Design review: an antibody Fv against a Salibacterium DUF2507 domain-containing protein

Target sequence: MNDFNYSLLRETLLPALLGTDEPDILYWGGRRIAREYKKETIEEMQVFFREAGWGDLALTSEKRKEMEFEMPLAREEKHLDRHLEAGFLAEQMEHLKNTSAETMVTEKRKRVLFHVYWD

Starting heavy and light chains: VH: DVQLVESGGGLVQPGGSRKLSCAASGFLFIIYGMHWVRQAPEMGLEWVAYISNDRKRIYYGDTVKGRFTISRDNPKNTLFLQMTSLRSEDTAMYYCARMIPSPGPRSYFFAYWGQGTSVTVSS VL: NIMLTQSPSSLAVSAGERVTMSCKSTQSLEFGSGGIKTLAWYQQKPGQSPKLLIYWASKRESGVPDRFTGSGSGTDFTLTINSVQPEDLAVYYCHQGSRPSTFGGGTKLEIK

A model of the two together, with the target as the first chain:
């Protein structure tokens, strides 16, 4: 039931309602979610990803003004727009770094990459 | 269909001011960041300014910083560029533009452009 | 700022010929480990606004014919038109999408 309910909303309803605006609306929505669920550490963000059903988030690179995260995708999963997760990460990084931040998304066959950078 | 229509151009003396407008339709304006881009006859294309959908992030090109102000009226679906201290090198066709559906300033790839409005700075 | 140099500045070819034009940047346009390449190509026909052809170096925008192909990596990028059509008369600009974003000087394509 929980898997179907998530799939129905995330994989079917939202793409149908949002159409070509989906990436930008999800990015903005992700930022809004992060404002309501502020996290103070990377580990707390990882816990939130699991609790939200988004996936297993791993930090793979950290540099002075950027971080890169990776999240495995299940082989059977439908194509999902991942800008909801990207917006969440961008806003959390703005909170943690106290400056403007953005996230770019790259989808690979079995994983998604989030490249977060800030000013 | 997405439409962007610029207005407010014309002839201006050096040191003068001018406010450009861009009327947007055919998309949900309030969720998109917007840009101004200009094209000078001899200097080509130059990115001028960006404003986020919620106006929290605003960025300018180095050549206009301190002289130009980008703003937006979300209820009226309108983008503005207030130009002051105009110089001859500001002479250009000014376009408003919307990015591809890939948020963030590292994806300044402009899928939609208006027809432009011409600004000429001459004594 | 990242500068883009396009070559040649102009060329003329016959319809049906293969055309290749170059864009070189002063810094790598590769971004992160995911293979993001922050470069786009625009077509500007006489009297018209620029039109996006290709973004992320190689992805064609919706409605762009297959004859347009983008390629490259690092600092060296190429736009190829496999079989030029009369309607391809235009100036072609490359553009890097990082802030502040910058454009190349253009390559003018004429059809004999």
């Amino acid at each position: 039931m929980n898997d179907f309910n998530y799939s129905l909303l995330r994989e079917t309803l939202l793409p149908a309602l949002l159409g070509t605006d989906e990436p930008d609306i999800l990015y903005w929505g992700g930022r809004r979610i992060a404002r309501e669920y502020k996290k103070e550490t990377i580990e707390e963000m990882q816990v939130f990803f699991r609790e939200a059903g988004w996936g297993d988030l791993a930090l793979t690179s950290e540099k002075r003004k950027e971080m890169e995260f990776e999240m495995p995708l299940a082989r059977e999963e439908k194509h999902l727009d991942r800008h909801l997760e990207a917006g969440f990460l961008a806003e959390q990084m703005e909170h943690l770094k106290n400056t403007s931040a953005e996230t770019m998304v790259t989808e690979k066959r079995k994983r998604v990459l989030f490249h977060v950078y800030w000013d | 269909d997405v439409q962007l229509v610029e207005s407010g151009g014309g002839l201006v003396q050096p040191g003068g001011s001018r406010k450009l407008s861009c009327a947007a339709s055919g998309f949900l304006f309030i969720i998109y960041g917007m840009h101004w881009v200009r094209q000078a006859p001899e200097m080509g294309l130059e990115w001028v300014a960006y404003i986020s959908n919620d106006r929290k992030r605003i960025y300018y090109g180095d050549t206009v910083k301190g002289r130009f102000t980008i703003s937006r009226d979300n209820p009226k679906n309108t983008l503005f560029l207030q130009m002051t201290s105009l110089r001859s090198e500001d002479t250009a066709m000014y376009y408003c533009a919307r990015m591809i559906p890939s948020p963030g300033p590292r994806s300044y790839f402009f899928a939609y452009w208006g027809q432009g409005t011409s600004v000429t700075v001459s004594s | 700022n990242i500068m883009l140099t396009q070559s040649p500045s102009s060329l003329a070819v016959s319809a049906g010929e293969r055309v290749t034009m170059s864009c070189k940047s002063t810094q790598s346009l590769e971004f992160g480990s995911g293979g993001i390449k922050t470069l786009a190509w625009y077509q500007q026909k006489p009297g018209q606004s620029p039109k996006l052809l290709i973004y992320w170096a190689s992805k064609r925008e919706s409605g762009v014919p297959d004859r347009f192909t983008g390629s490259g990596s690092g600092t060296d990028f190429t736009l190829t038109i496999n079989s030029v059509q009369p309607e391809d008369l235009a100036v072609y600009y490359c553009h890097q999408g990082s802030r502040p974003s910058t454009f190349g000087g253009g390559t003018k394509l004429e059809i004999k």

Residues are numbered sequentially along each chain. All structures and binding outcomes here are computed, and none is measured.

The site has a helical part and a strand part. Heavy-chain CDR-H1 lies against target Asp21, Asp24, Ile25 and Trp28, while CDR-H2 faces a charged patch of target Arg31, Arg35 and Glu94. CDR-H3 reaches from target Tyr27 and His83 to Tyr117, and light-chain CDR-L1 covers the strands around target Met104. Each trial is compared with the baseline, the best design so far.

Trial 1. The edit is heavy-chain Tyr32 to Leu. This CDR-H1 tyrosine hydrogen-bonds to target Asp21 and rests against both it and Asp24. In the modelled complex, the variant binds far less favorably, and the edit is dropped. No reliable placement emerges, so its contacts are unknown. Leucine probably suits these carboxylates poorly because it has neither the ring nor the hydroxyl.

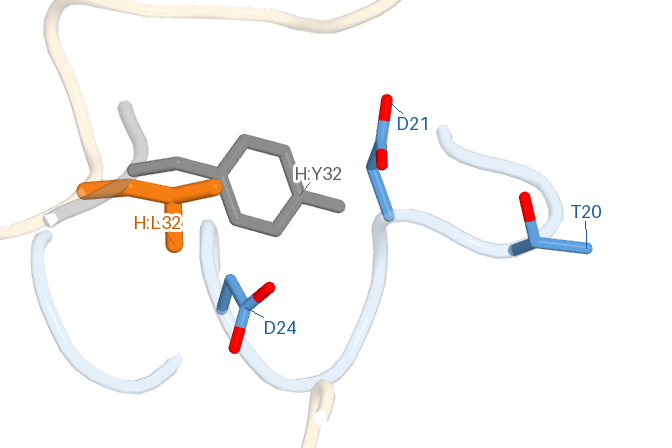
Heavy-chain Tyr32 to Leu near target Thr20, Asp21 and Asp24, with the old side chain gray, the new one orange and target residues blue. Throughout, dashed lines are the polar contacts of just the one model drawn; the text goes by what most predictions agree on, which may be fewer bonds.

Trial 2. Light-chain Gly32, which grazes target His115 from CDR-L1, becomes His. The binder is predicted to engage the target about as before, so the baseline stands. The histidine leans on target Glu66, but heavy-chain Tyr32 loses its hydrogen bond to target Asp21, and heavy-chain Arg57 its salt bridge to target Glu102. Gain and losses may cancel.

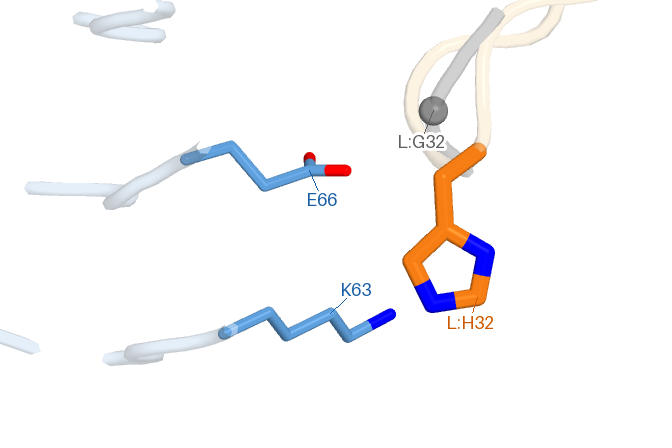
Light-chain Gly32 to His near target Lys63 and Glu66, with the old binder laid onto the new pose.

Trial 3. Heavy-chain Ile30, a CDR-H1 residue with no consistent target contact, becomes Phe. The computed effect on binding is favorable, and this becomes the baseline. The new ring lies against target Trp28. Aromatic packing that isoleucine does not supply probably outweighs the loss of the salt bridge between heavy-chain Arg57 and target Glu102.

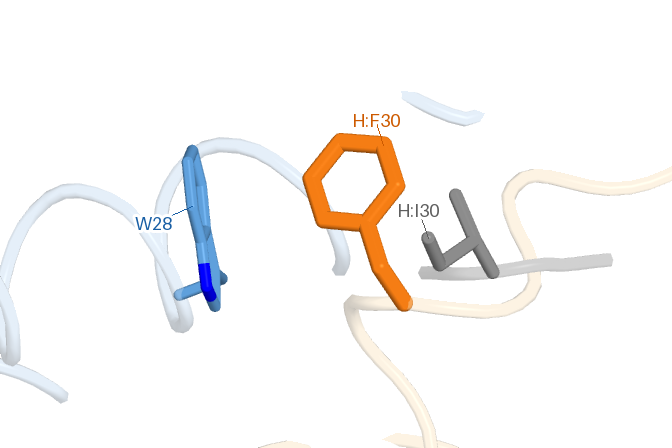
Heavy-chain Ile30 to Phe beside target Trp28.

Trial 4. The edit is heavy-chain Tyr32 to Asp. In this baseline, the tyrosine touches and hydrogen-bonds to target Asp24. The change is expected to weaken binding greatly and is discarded. Again the binder has no dependable pose. Repulsion between carboxylates may contribute, but neutral leucine also fares badly, which points to the loss of tyrosine itself.

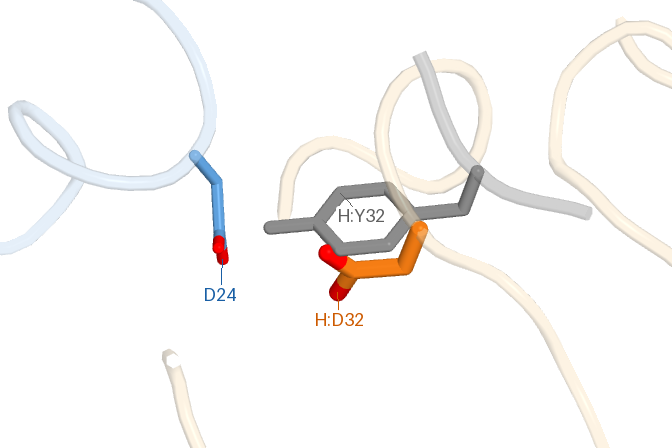
Heavy-chain Tyr32 to Asp beside target Asp24.

Trial 5. Heavy-chain Ser52 in CDR-H2, which has no stable contact with the target, becomes Arg. The modelled variant binds more favorably and takes over as the baseline. Arginine forms a salt bridge with target Glu94, and heavy-chain Ser102 gains a hydrogen bond to target Asp24. Reaching the glutamate apparently repays the cost of approaching the positive charges of target Arg31 and Arg35.

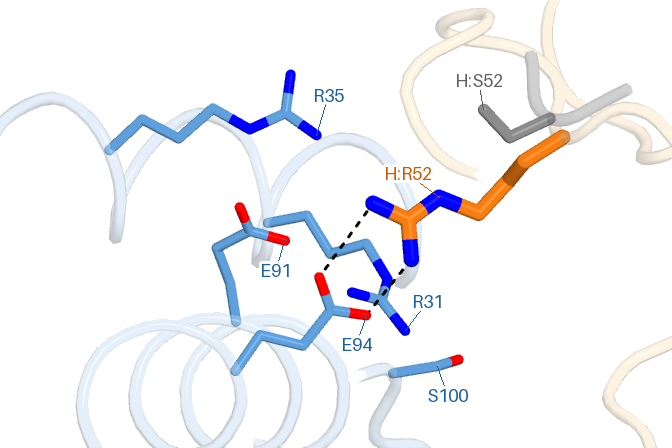
Heavy-chain Ser52 to Arg among target Arg31, Arg35, Glu91, Glu94 and Ser100.

Trial 6. Heavy-chain Ile31, which sits against target Asp24, Ile25 and Trp28 in CDR-H1, becomes Val. The binder is predicted to hold the target about as readily, and the edit is not kept. Valine retains the first two contacts but loses Trp28, while heavy-chain Tyr32 regains its hydrogen bond to target Asp21. Reaching the tryptophan from here seems dispensable.

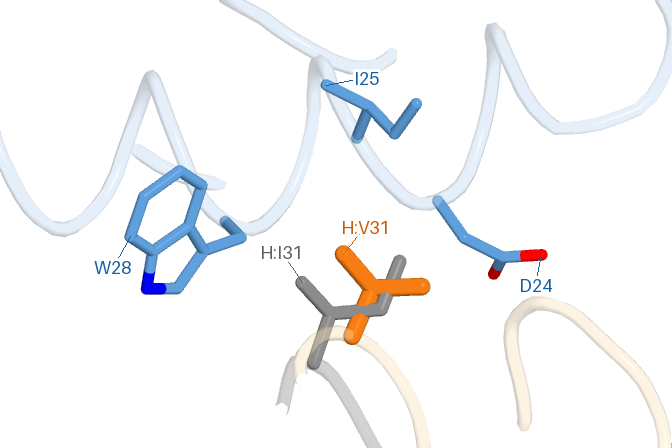
Heavy-chain Ile31 to Val beside target Asp24, Ile25 and Trp28.

Trial 7. The same heavy-chain Ile31, with the same contacts, becomes Ser. The computed effect is unfavorable, so isoleucine stays. Serine touches the same target residues as valine. Heavy-chain Tyr32 trades its hydrogen bond to target Asp24 for one to Asp21, and heavy-chain Ser102 loses its bond to target Asp24. Despite some gains elsewhere, a hydroxyl beside nonpolar target Ile25 may be costly.

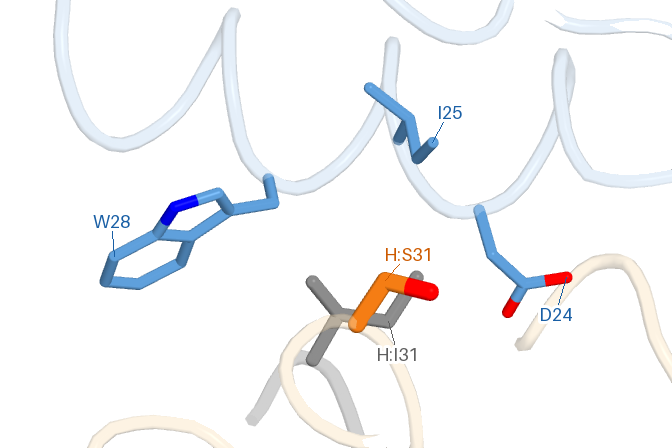
Heavy-chain Ile31 to Ser beside target Asp24, Ile25 and Trp28.

Trial 8. Heavy-chain Arg106, which only brushes target Tyr117 from CDR-H3, becomes Val. Binding is expected to stay much the same, and the baseline is retained. Valine settles against target Met104 and Tyr117, but neighboring heavy-chain Pro105 leaves that tyrosine. Hydrogen bonds elsewhere are both gained and lost, so the edit seems merely to redistribute contacts.

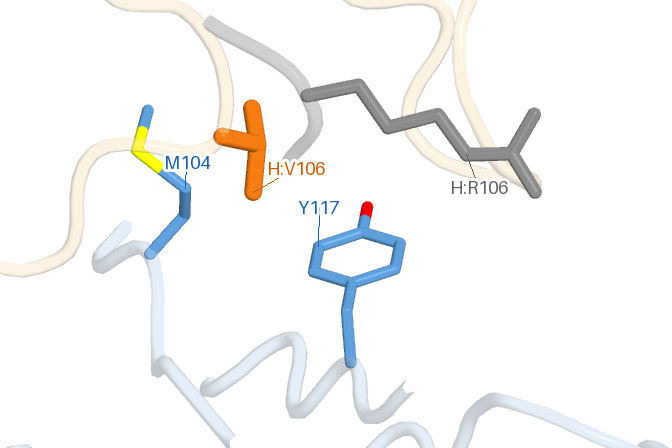
Heavy-chain Arg106 to Val beside target Met104 and Tyr117.

Trial 9. Heavy-chain Ser102 in CDR-H3, hydrogen-bonded to target Asp24, becomes Thr. In the model, the variant binds about as favorably as the baseline and is set aside. Threonine gives up the hydrogen bond and rests on target His83, plausibly an even exchange of polar contact for packing.

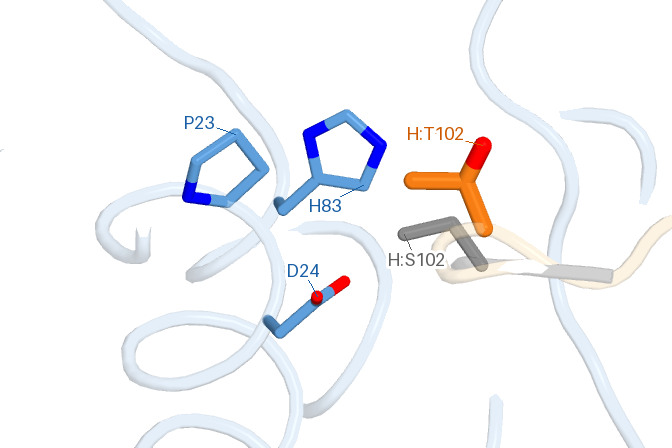
Heavy-chain Ser102 to Thr near target Pro23, Asp24 and His83.

Trial 10. Two edits come together: heavy-chain Pro101 to Gly in CDR-H3 and light-chain Ile36 to Arg in CDR-L1. The proline skims target Asp24, and the isoleucine lies on target Met104. The binder is predicted to bind more readily, and both edits enter the baseline. Glycine remains in faint contact with Asp24. Arginine keeps the Met104 packing and adds hydrogen bonds to target Thr106 and the backbone of target Val105. Its long stem and polar tip appear to suit this strand, but glycine may also relax CDR-H3, and neither edit is tested alone.

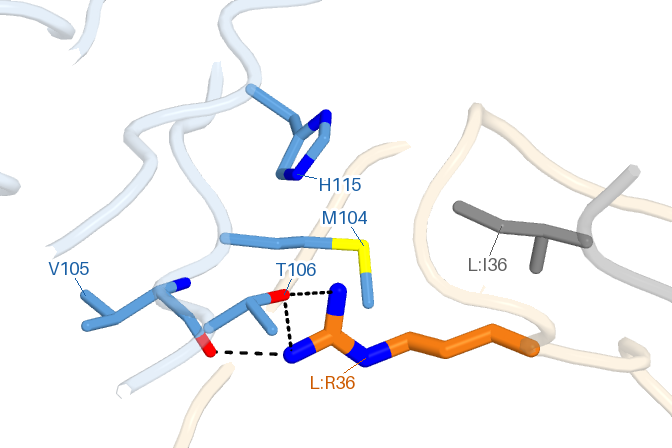
Light-chain Ile36 to Arg beside target Met104, Val105, Thr106 and His115.

Trial 11. Light-chain Gly32, now just within reach of target Glu66, becomes Leu. The computed effect is roughly neutral, so glycine stays. Leucine contacts target Glu66 and His115, while light-chain Ser33 loses a hydrogen bond to target Glu68. As with histidine, added bulk here seems to bring no net benefit.

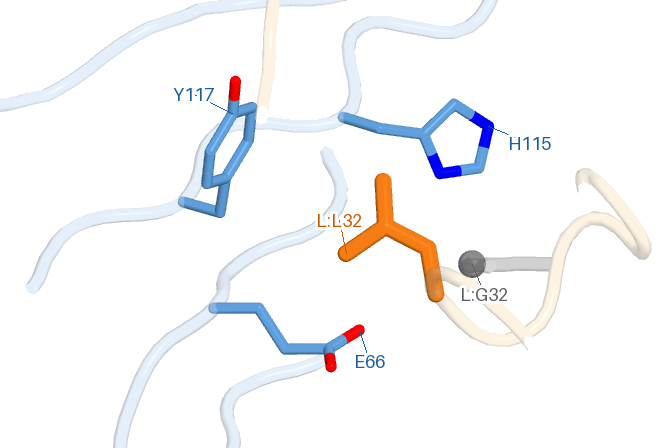
Light-chain Gly32 to Leu near target Glu66, His115 and Tyr117.

Trial 12. Heavy-chain Phe30, resting on target Trp28, becomes Tyr. The edit is expected to leave binding about unchanged and is not adopted. Tyrosine meets Trp28 only lightly, and the heavy-chain Ser102 backbone loses a hydrogen bond to target Asp24. Either ring appears acceptable, though the contacts do not explain why these losses cost so little.

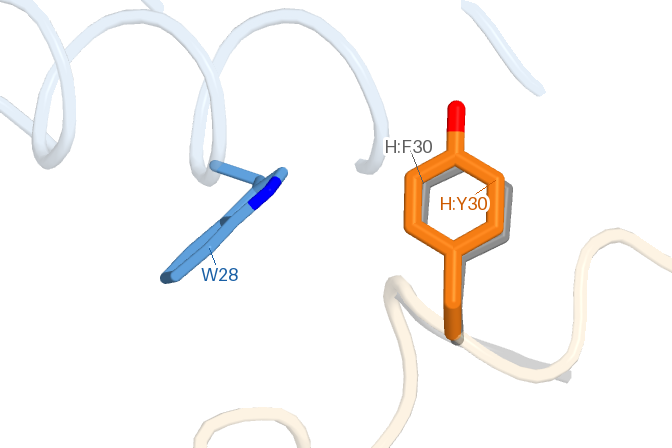
Heavy-chain Phe30 to Tyr beside target Trp28.

Trial 13. Heavy-chain Ile31, still against target Asp24, Ile25 and Trp28, becomes Gly. The modelled variant binds more favorably and becomes the baseline. Glycine itself hardly meets the target. However, heavy-chain Leu28 now rests on target Asp21 and hydrogen-bonds to it through its own backbone, and heavy-chain Phe30 reaches target Ile25. Removing the side chain probably lets the loop settle closer in a way that valine and serine do not, although those were tried on an earlier baseline.

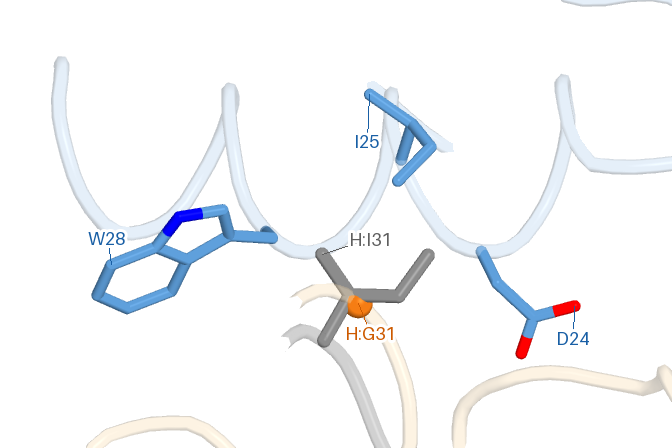
Heavy-chain Ile31 to Gly beside target Asp24, Ile25 and Trp28.

Trial 14. Heavy-chain Asn53, which lies against target Trp28 in CDR-H2, becomes Ser. The binder is predicted to engage the target much as before, and the baseline stands. Serine only grazes Trp28, and heavy-chain Asp54 loses contact with it, while heavy-chain Arg52 gains packing against target Arg31. The asparagine's contact seems a minor contribution.

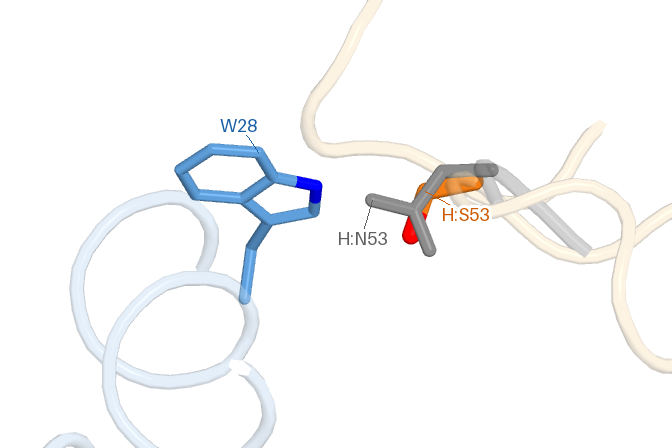
Heavy-chain Asn53 to Ser beside target Trp28.

The best design is the one from trial 13. It carries heavy-chain Ile30 to Phe, Ile31 to Gly, Ser52 to Arg and Pro101 to Gly, plus light-chain Ile36 to Arg. It is predicted to bind far better than the start, with a confidently modelled interface.

Final sequences: VH: DVQLVESGGGLVQPGGSRKLSCAASGFLFFGYGMHWVRQAPEMGLEWVAYIRNDRKRIYYGDTVKGRFTISRDNPKNTLFLQMTSLRSEDTAMYYCARMIGSPGPRSYFFAYWGQGTSVTVSS VL: NIMLTQSPSSLAVSAGERVTMSCKSTQSLEFGSGGRKTLAWYQQKPGQSPKLLIYWASKRESGVPDRFTGSGSGTDFTLTINSVQPEDLAVYYCHQGSRPSTFGGGTKLEIK

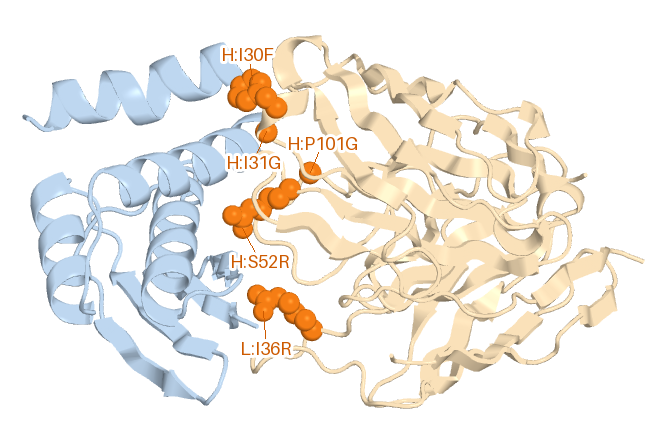
The final complex, with the target pale blue, the binder pale orange and side chains that differ from the start as orange spheres.

On the target's helices, the predictions favor keeping heavy-chain Tyr32 against target Asp21 and Asp24. They favor an aromatic ring at heavy-chain 30 for target Trp28 and Ile25, and glycine at heavy-chain 31, apparently to let the loop approach. They also favor a long positive side chain at heavy-chain 52, which joins heavy-chain Arg57 at target Glu94, while the unedited heavy-chain Asp54 pairs with target Arg35.

On the strands, light-chain Phe31 and Trp56 cover target Met104, and heavy-chain Arg106 and light-chain Arg99 pair with target Asp119. Light-chain Arg36 supplies both packing and hydrogen bonding here, though the predictions support it only together with heavy-chain Gly101.

The edits to avoid, by these predictions, are leucine or aspartate at heavy-chain 32 and serine at heavy-chain 31. The substitutions tried at light-chain 32 and heavy-chain 53, 102 and 106 change the contacts without improving predicted binding.